# Designing a nanobody against an Mrr-like domain protein

Our target is the restriction system protein Mrr-like N-terminal domain-containing protein from Poribacteria bacterium.

Target sequence: MSITGKKELEKPILEILADGKEWERMALVVELASRLSLTDAELSEGLGGRHAETISKSKLYRYANRAMEDLQVDGFIENPEHGIWRIKT

Starting nanobody, numbered sequentially along the chain: QVQLVESGGGLVQPGGSLRLSCAASRSISDFLIMGWYRQAPGKERESVASHRLFRSPEYADSVKGRFTISRDNAKNTVYLQMNSLKPEDTAVYYCTTSASLREPRSWGQGTQVTVSS

Computed backbone of the complex, before any changes:
């Protein structure tokens, strides 16, 4: 099992955003899946043991959103426009 | 669990320099936040320098331009370069880290810096 909670995603998300460029939320999550080498089976895992038919229902997406909220509150990243993310300047 | 050990403190004259080191028991590339705090006798512990991963370092106004936080990932060590030291910089200096946003910070035991003629 490669993802057990939002904590594992904090550093990988920051690494994606480290170039200072703006990232759309779904593009960031897709890149995250690639960097973590998630299998199709792992991407199909939803919260609570559910099957995720789409990435937006996956554990990855849900935990990534939670990690991004924490990173934003703690002053690492910002949301300059709806659905757009970057390292806070 | 990470253990942090500060070193490099000592007695120095006003205007002098010191470099504090904070050796970590695991890779410092895992840390989201690295920082230095200080506590003078009878005062509250205060932030001196803070570095959030991939952001610019932040400094207390009282040390800005004189102190520099840095890291050496190969040595698992965080540094505080302190220049133009003043008597009011006298304190115990603590290194602190966090590898996760919702876990307690790890703290070192501190190193004494005394600036006196």
């Amino acid at each position: 099992m490669s993802i057990t909670g939002k904590k594992e995603l904090e550093k990988p998300i920051l690494e994606i955003l480290a170039d200072g460029k703006e990232w759309e939320r779904m593009a960031l999550v897709v890149e995250l899946a690639s960097r973590l080498s998630l299998t199709d089976a792992e991407l199909s895992e939803g919260l609570g043991g559910r099957h995720a038919e789409t990435i937006s229902k996956s554990k990855l997406y849900r935990y990534a959103n939670r990690a991004m909220e924490d990173l934003q509150v703690d002053g690492f990243i910002e949301n300059p426009e709806h659905g757009i993310w970057r390292i806070k300047t | 669990q990470v253990q942090l050990v500060e070193s490099g403190g000592g007695l120095v004259q006003p205007g002098g320099s010191l470099r504090l080191s904070c050796a970590a028991s695991r890779s410092i590339s895992d840390f989201l936040i690295m920082g230095w705090y200080r506590q003078a006798p009878g005062k509250e512990r205060e932030s001196v320098a803070s570095h959030r991963l991939f952001r610019s370092p932040e400094y207390a106004d009282s040390v800005k331009g004189r102190f520099t936080i840095s890291r050496d990932n190969a040595k698992n060590t965080v540094y505080l370069q302190m220049n133009s030291l003043k008597p009011e910089d006298t304190a115990v200096y603590y290194c602190t880290t966090s590898a996760s946003l919702r876990e307690p910070r790890s703290w070192g035991q501190g190193t004494q810096v005394t600036v006196s003629s």

Every structure and binding effect here is inferred by computation, not measured.

## S100Y

We begin in the binder's CDR3 with S100Y, and predicted affinity is higher than for the starting design. The serine makes a hydrogen bond to target E10, whereas the tyrosine lies against target K7. An aromatic ring can cover the hydrocarbon stretch of a lysine, which may be worth more here than the lost bond. This variant becomes the running best.

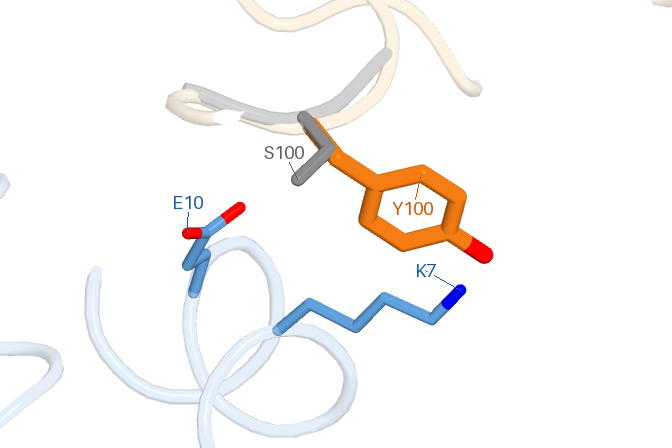
S100Y beside target K7 and E10, with the old side chain in gray, the new one in orange and target residues in blue. Throughout, dashed lines are the polar contacts of just the one model drawn; some don't hold up in repeat predictions, and the text doesn't count them.

## Y100F and L101M

Next come Y100F and L101M, which together underperform the running best by a wide margin in silico. Binder Y100 rests against target K7, while binder L101 nestles among target E10, D70, L71, D74 and F76 and hydrogen-bonds to E10 through its backbone. With the tyrosine's hydroxyl gone and a longer, floppier methionine next door, the binder cannot be placed reliably. Either replacement could be responsible, and neither is kept.

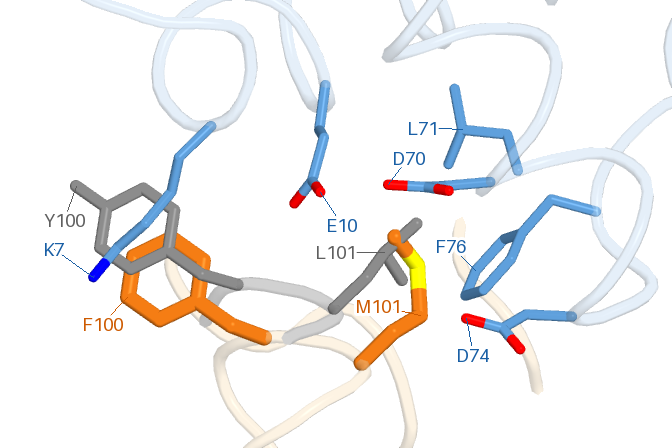
Y100F and L101M with target K7, E10, D70, L71, D74 and F76.

## R52K

In CDR2, R52K leaves predicted affinity about where it is. The arginine hydrogen-bonds to the backbone of target D74 and touches target G75 and F76. Lysine preserves the bond and the F76 contact, so one long, positive side chain seems able to stand in for the other. The running best retains arginine.

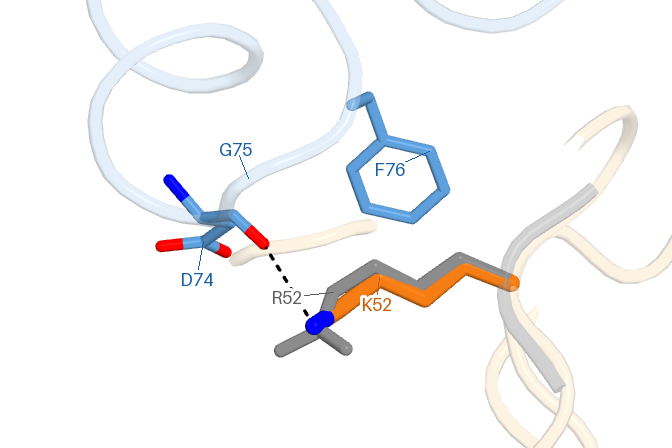
R52K next to target D74, G75 and F76.

## I33L and Y100S

Pairing I33L in CDR1 with Y100S gives a variant that the calculation disfavors. Binder I33 sits against target F76, which leucine only grazes. Serine at binder position 100 recovers the hydrogen bond to target E10 and gives up target K7. Undoing our earlier gain probably contributes, though we cannot separate out the effect of I33L. Both replacements are dropped.

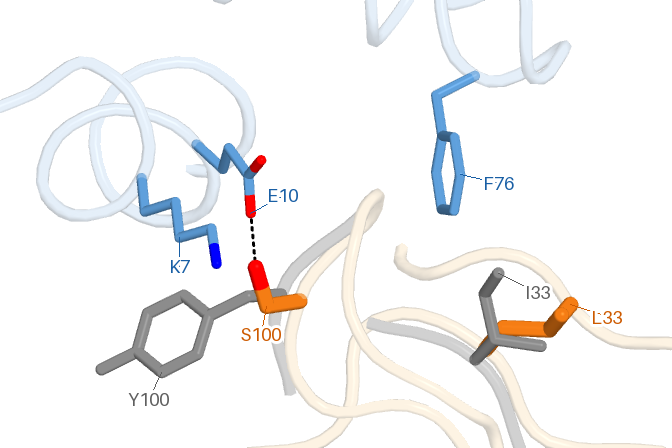
I33L and Y100S with target K7, E10 and F76.

## L53F

With L53F in CDR2, predicted affinity is far lower than for the running best. The binder's leucine makes a hydrophobic contact with target L14, on a helix, and the phenylalanine variant has no dependable bound arrangement. Both side chains are nonpolar, so the likely trouble is the ring's size or shape. Leucine stays.

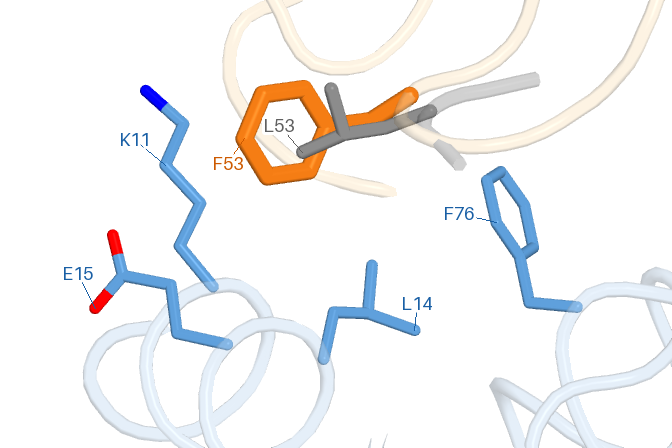
L53F near target K11, L14, E15 and F76.

## R102G and E103D

Back in CDR3, R102G with E103D is strongly disfavored by the calculation. Binder R102 forms salt bridges with target D70 and D74, and binder E103 forms one with target K7. Glycine removes the positive side chain and loosens the backbone, while aspartate shortens the acid's reach. The resulting complex is too uncertain to show which matters more, and the running best stands.

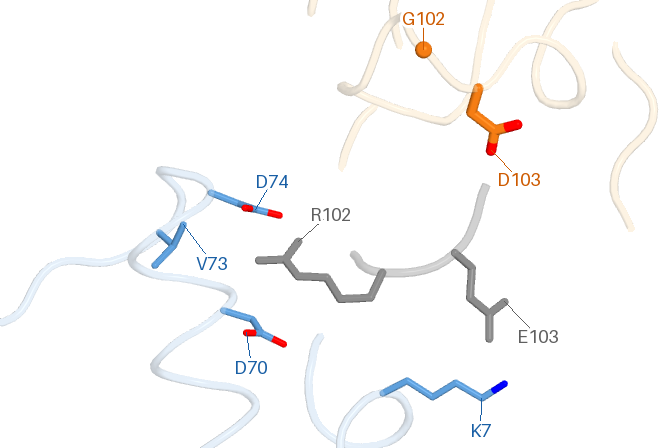
R102G and E103D, overlaid on the earlier design's pose, with target K7, D70, V73 and D74.

## L101V and R102G

Now take L101V with R102G: this variant greatly underperforms in silico. No trustworthy placement emerges, so we can only reason from the old contacts. Valine may be too short to fill the leucine's place by target L71 and F76, and glycine cannot pair with target D70 or D74. We carry neither forward.

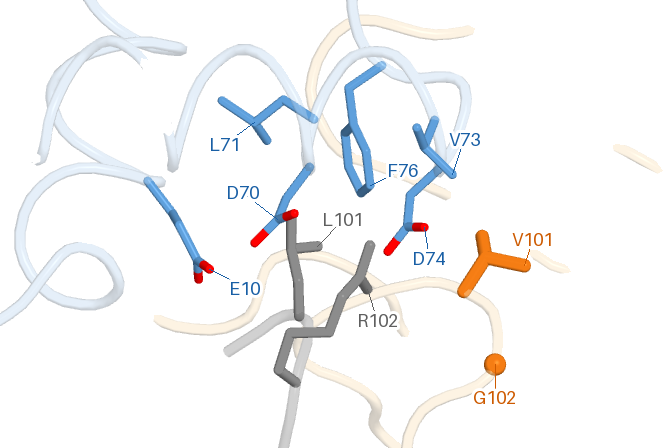
L101V and R102G, superimposed on the earlier pose, with target E10, D70, L71, D74 and F76.

## L32Y and E103D

For L32Y in CDR1 combined with E103D, predicted affinity is much lower. In the running best, binder L32 touches target E10, K11 and F76, and binder E103 pairs with target K7. The variant's contacts cannot be assigned with confidence. A bulky, polar-tipped tyrosine might crowd the leucine's site, but this pair alone cannot establish that. Both are set aside.

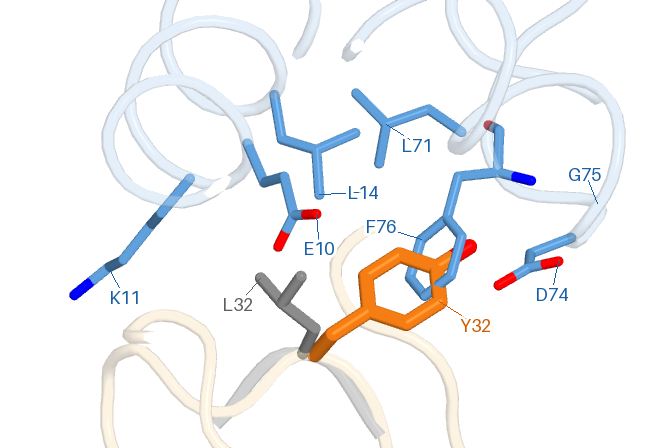
L32Y, laid onto the earlier pose, among target residues including E10, K11, L14 and F76.

## R52V

The calculation disfavors R52V relative to the running best. Valine still meets target F76 but loses target G75 and the bond to the D74 backbone. CDR1 contacts shift too: binder S29 loses its backbone bond to target K11, binder D30 trades its K11 salt bridge for a backbone bond, and binder L32 leaves target E10. A short, neutral residue here may alter how the whole binder sits, and arginine remains.

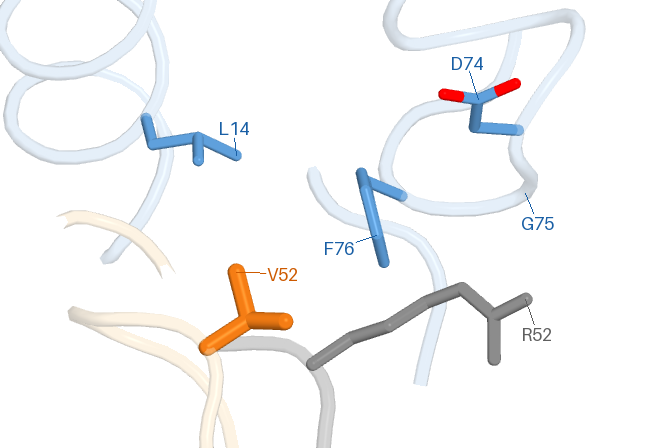
R52V with target L14, D74, G75 and F76.

## L101I

What about L101I? It underperforms the running best in silico. Isoleucine keeps all of leucine's partners, including the backbone bond to target E10. Binder L32 even gains contact with target L14, and binder R102 adds packing against target D74. The contacts therefore do not explain the loss, although branching closer to the backbone may fit less comfortably. We keep leucine.

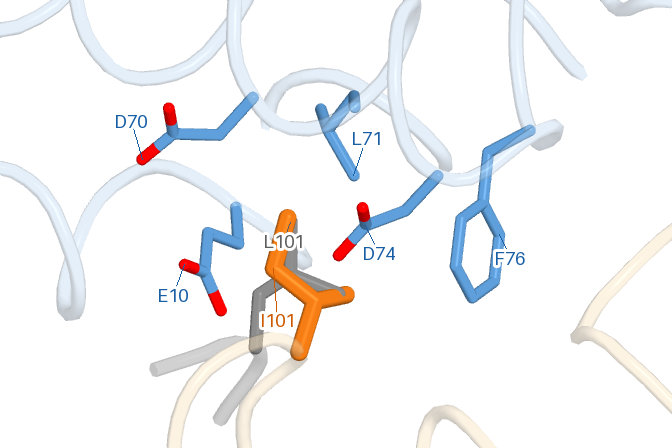
L101I among target E10, D70, L71, D74 and F76.

## F54K and L101T

The variant carrying F54K and L101T has far lower predicted affinity. Binder F54, in CDR2, covers a helical patch made of target L14, E15 and A18. Lysine swaps that ring for a flexible charge, while threonine puts a smaller, polar group at binder position 101. Lost hydrophobic contact at either site could explain why no convincing complex appears. The running best is unchanged.

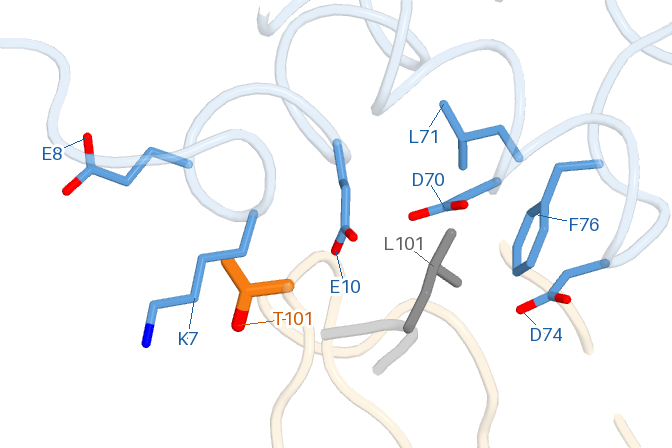
L101T, overlaid on the earlier pose, with target residues including E10, D70, L71, D74 and F76.

## S29W and A99K

Together, S29W in CDR1 and A99K in CDR3 are disfavored by the calculation. Binder S29 makes a backbone hydrogen bond to target K11, and tryptophan leans on that lysine instead. Binder A99 only brushes target E10, and its replacement finds no lasting partner. Binder R55 gains contact with target I87, but binder D30 now touches K11 without a salt bridge. The added packing may not repay the lost polar bonds, and neither replacement is kept.

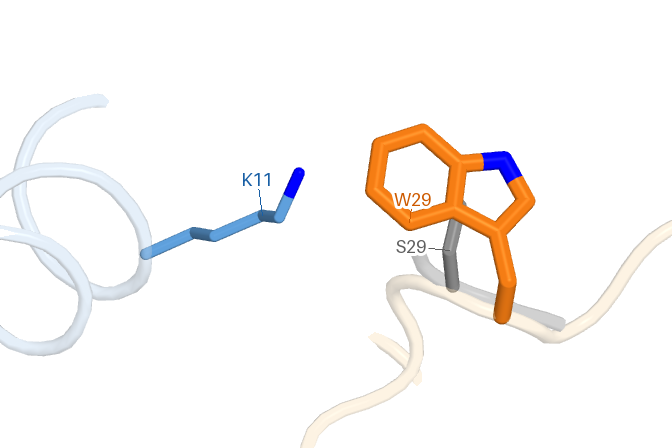
S29W beside target K11.

## R52Y

With R52Y, predicted affinity is lower than for the running best. Like valine, tyrosine retains only target F76 among the arginine's partners. Binder R55 takes over the bond to the target's D74 backbone but loses its bond to target K88, and binder L53 moves from target L14 to K11. Small and large neutral residues both fall short, suggesting a preference for a flexible, positive side chain. Arginine stays.

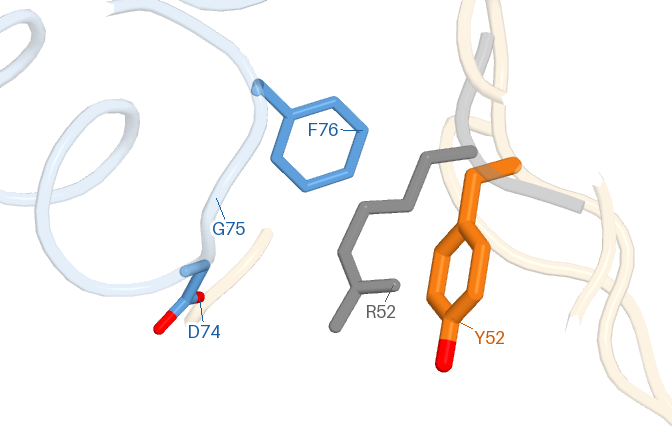
R52Y next to target D74, G75 and F76.

## R52K and R55H

Combining R52K with R55H in CDR2 gives a variant that outperforms the running best in silico. Binder R55 hydrogen-bonds to the backbone of target G75, K88 and T89 and lies against F76 and K88. Histidine bonds to the backbone of target F76 and K88 and rests against F76 and I87. Binder K52 touches target F76 without bonding to D74, and binder L53 loses target L14.

Since R52K alone makes little difference, the gain probably comes from histidine, whose compact ring can both pack and hydrogen-bond, though it may depend on the lysine. Both replacements enter the running best.

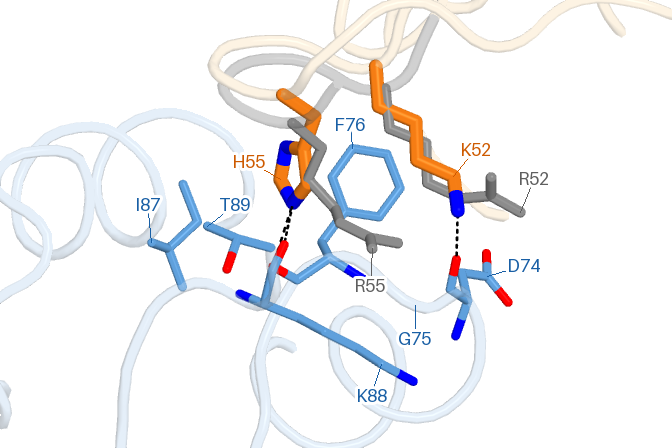
R52K and R55H with target D74, G75, F76, I87, K88 and T89.

## M34V and A99L

Now we have M34V in CDR1 with A99L in CDR3, a pair the calculation favors. Neither methionine nor valine at binder position 34 holds a contact with the target, and leucine at 99, like alanine, only skims target E10. Binder L53 does regain target L14. The direct contacts do not explain the gain, which might come from better support for the loops. This variant becomes the running best, with the credit unresolved.

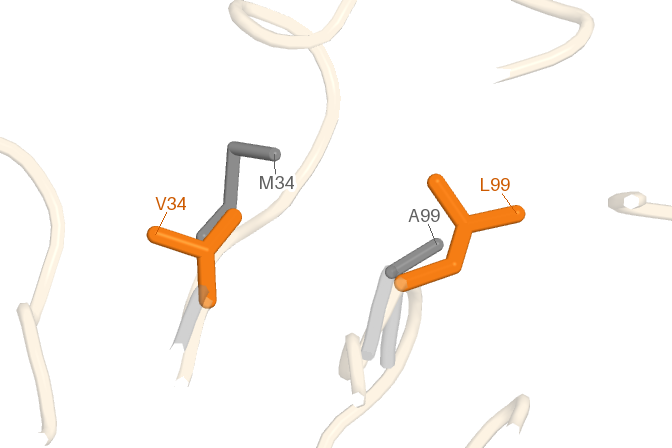
M34V and A99L, with no target residue near enough to be drawn.

## F54N and L101E

Predicted affinity is far lower when F54N accompanies L101E, and the binder's position becomes uncertain. Asparagine offers little of the nonpolar surface that phenylalanine presents to target L14 and A18. Glutamate brings a negative charge to a site bordered by target E10, D70 and D74, where repulsion is plausible. Either could hurt, and both are discarded.

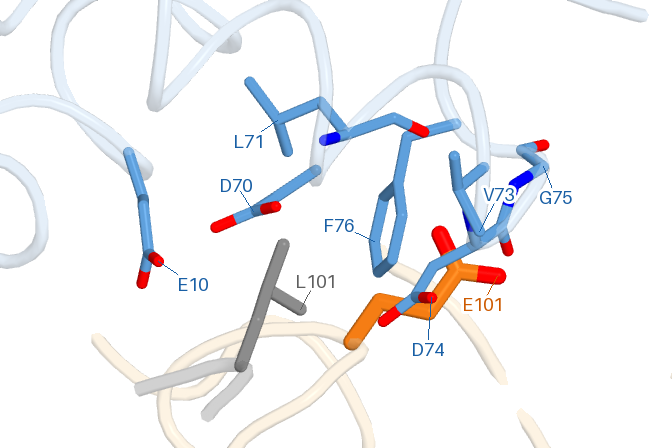
L101E, superimposed on the earlier pose, with target residues including E10, D70, L71, D74 and F76.

## L32H and L101H

L32H and L101H together underperform the running best severely in silico. Both binder leucines touch target E10 and F76, one from CDR1 and the other from CDR3. Histidine is flatter and more polar, so it may fit either place poorly, but the modelled complex is too doubtful to tell us. The leucines remain.

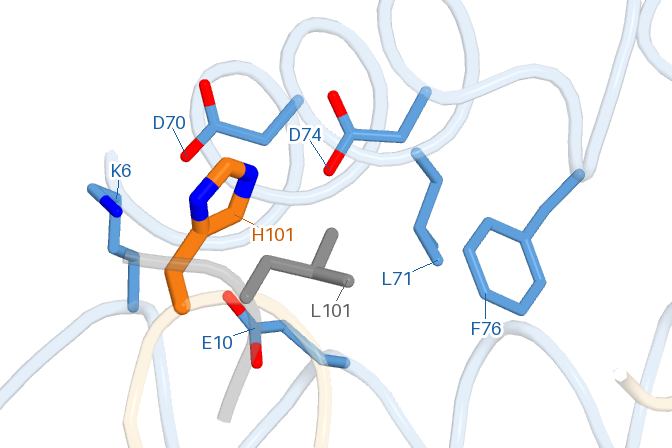
L101H, laid onto the earlier pose, with target K6, E10, D70, L71, D74 and F76.

## L53G and L101N

The pair L53G and L101N is heavily disfavored by the calculation. Glycine deletes the side chain that meets target K11 and L14, and asparagine replaces the hydrocarbon beside target L71 and F76 with a polar amide. No clear binding geometry results, consistent with lost hydrophobic packing at one or both sites. The running best holds.

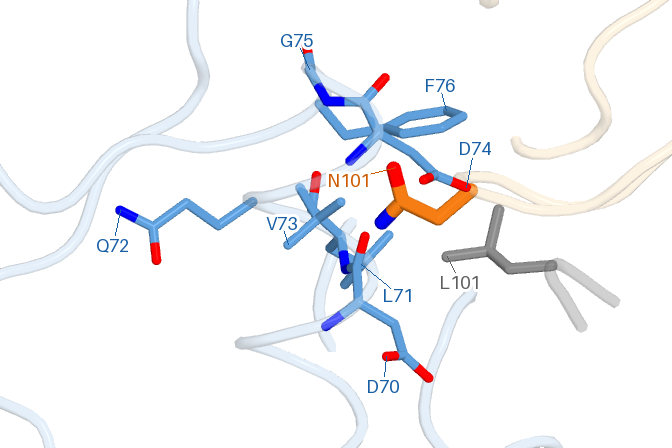
L101N, overlaid on the earlier pose, with target residues D70 through F76.

## E103D

On its own, E103D performs about as well as the running best in silico. Aspartate keeps the salt bridge to target K7 without glutamate's additional packing, and binder L53 loses target L14. Charge seems to matter more than length here. That points toward R102G and L32Y as the main liabilities in the earlier pairs with E103D, although the surrounding sequence has since changed. Glutamate is retained.

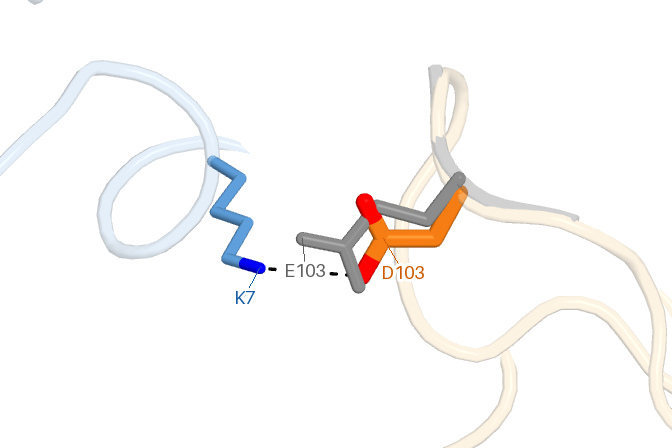
E103D beside target K7.

## The design with M34V, R52K, R55H, A99L and S100Y

The overall best carries these five replacements. Its predicted affinity is far higher than that of the starting nanobody, and its interface is modelled with confidence.

Final sequence: QVQLVESGGGLVQPGGSLRLSCAASRSISDFLIVGWYRQAPGKERESVASHKLFHSPEYADSVKGRFTISRDNAKNTVYLQMNSLKPEDTAVYYCTTSLYLREPRSWGQGTQVTVSS

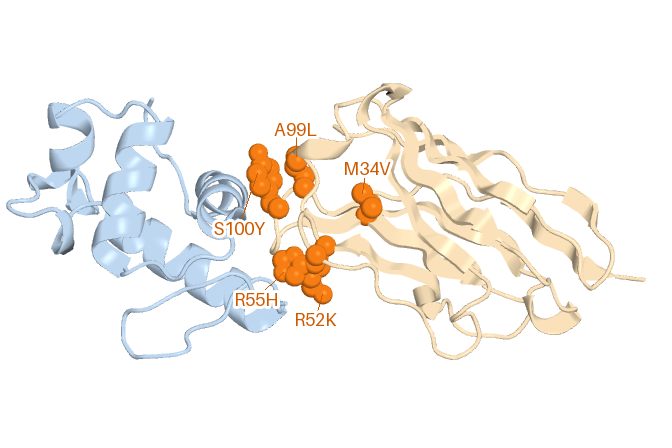
The whole final complex, with the target in pale blue, the binder in pale orange and side chains that differ from the start as orange spheres.

## What this target wants from a binder

The predictions favor a closely fitted hydrophobic center. Binder L32, I33 and L101 gather around target F76, while binder L53 and F54 cover the helix around target L14. Single replacements support leucine at 53 and 101, and the evidence for 32, 33 and 54 comes only from pairs.

Around that center, the favored designs match charges: binder D30 with target K11, binder R102 with target D70 and D74, and either acid at binder position 103 with target K7. The calculation also prefers tyrosine to serine at binder position 100, a long, positive side chain at 52, and histidine at 55 alongside K52. Binder V34 and L99 are favored as a pair, apparently indirectly.

Finally, the predictions argue against an aromatic ring at binder position 53, valine or tyrosine at 52, and even isoleucine at 101. With the caution due to paired replacements, they also argue against removing the arginine at 102, disturbing the D30 salt bridge, or putting polar or charged side chains into the binder's hydrophobic center.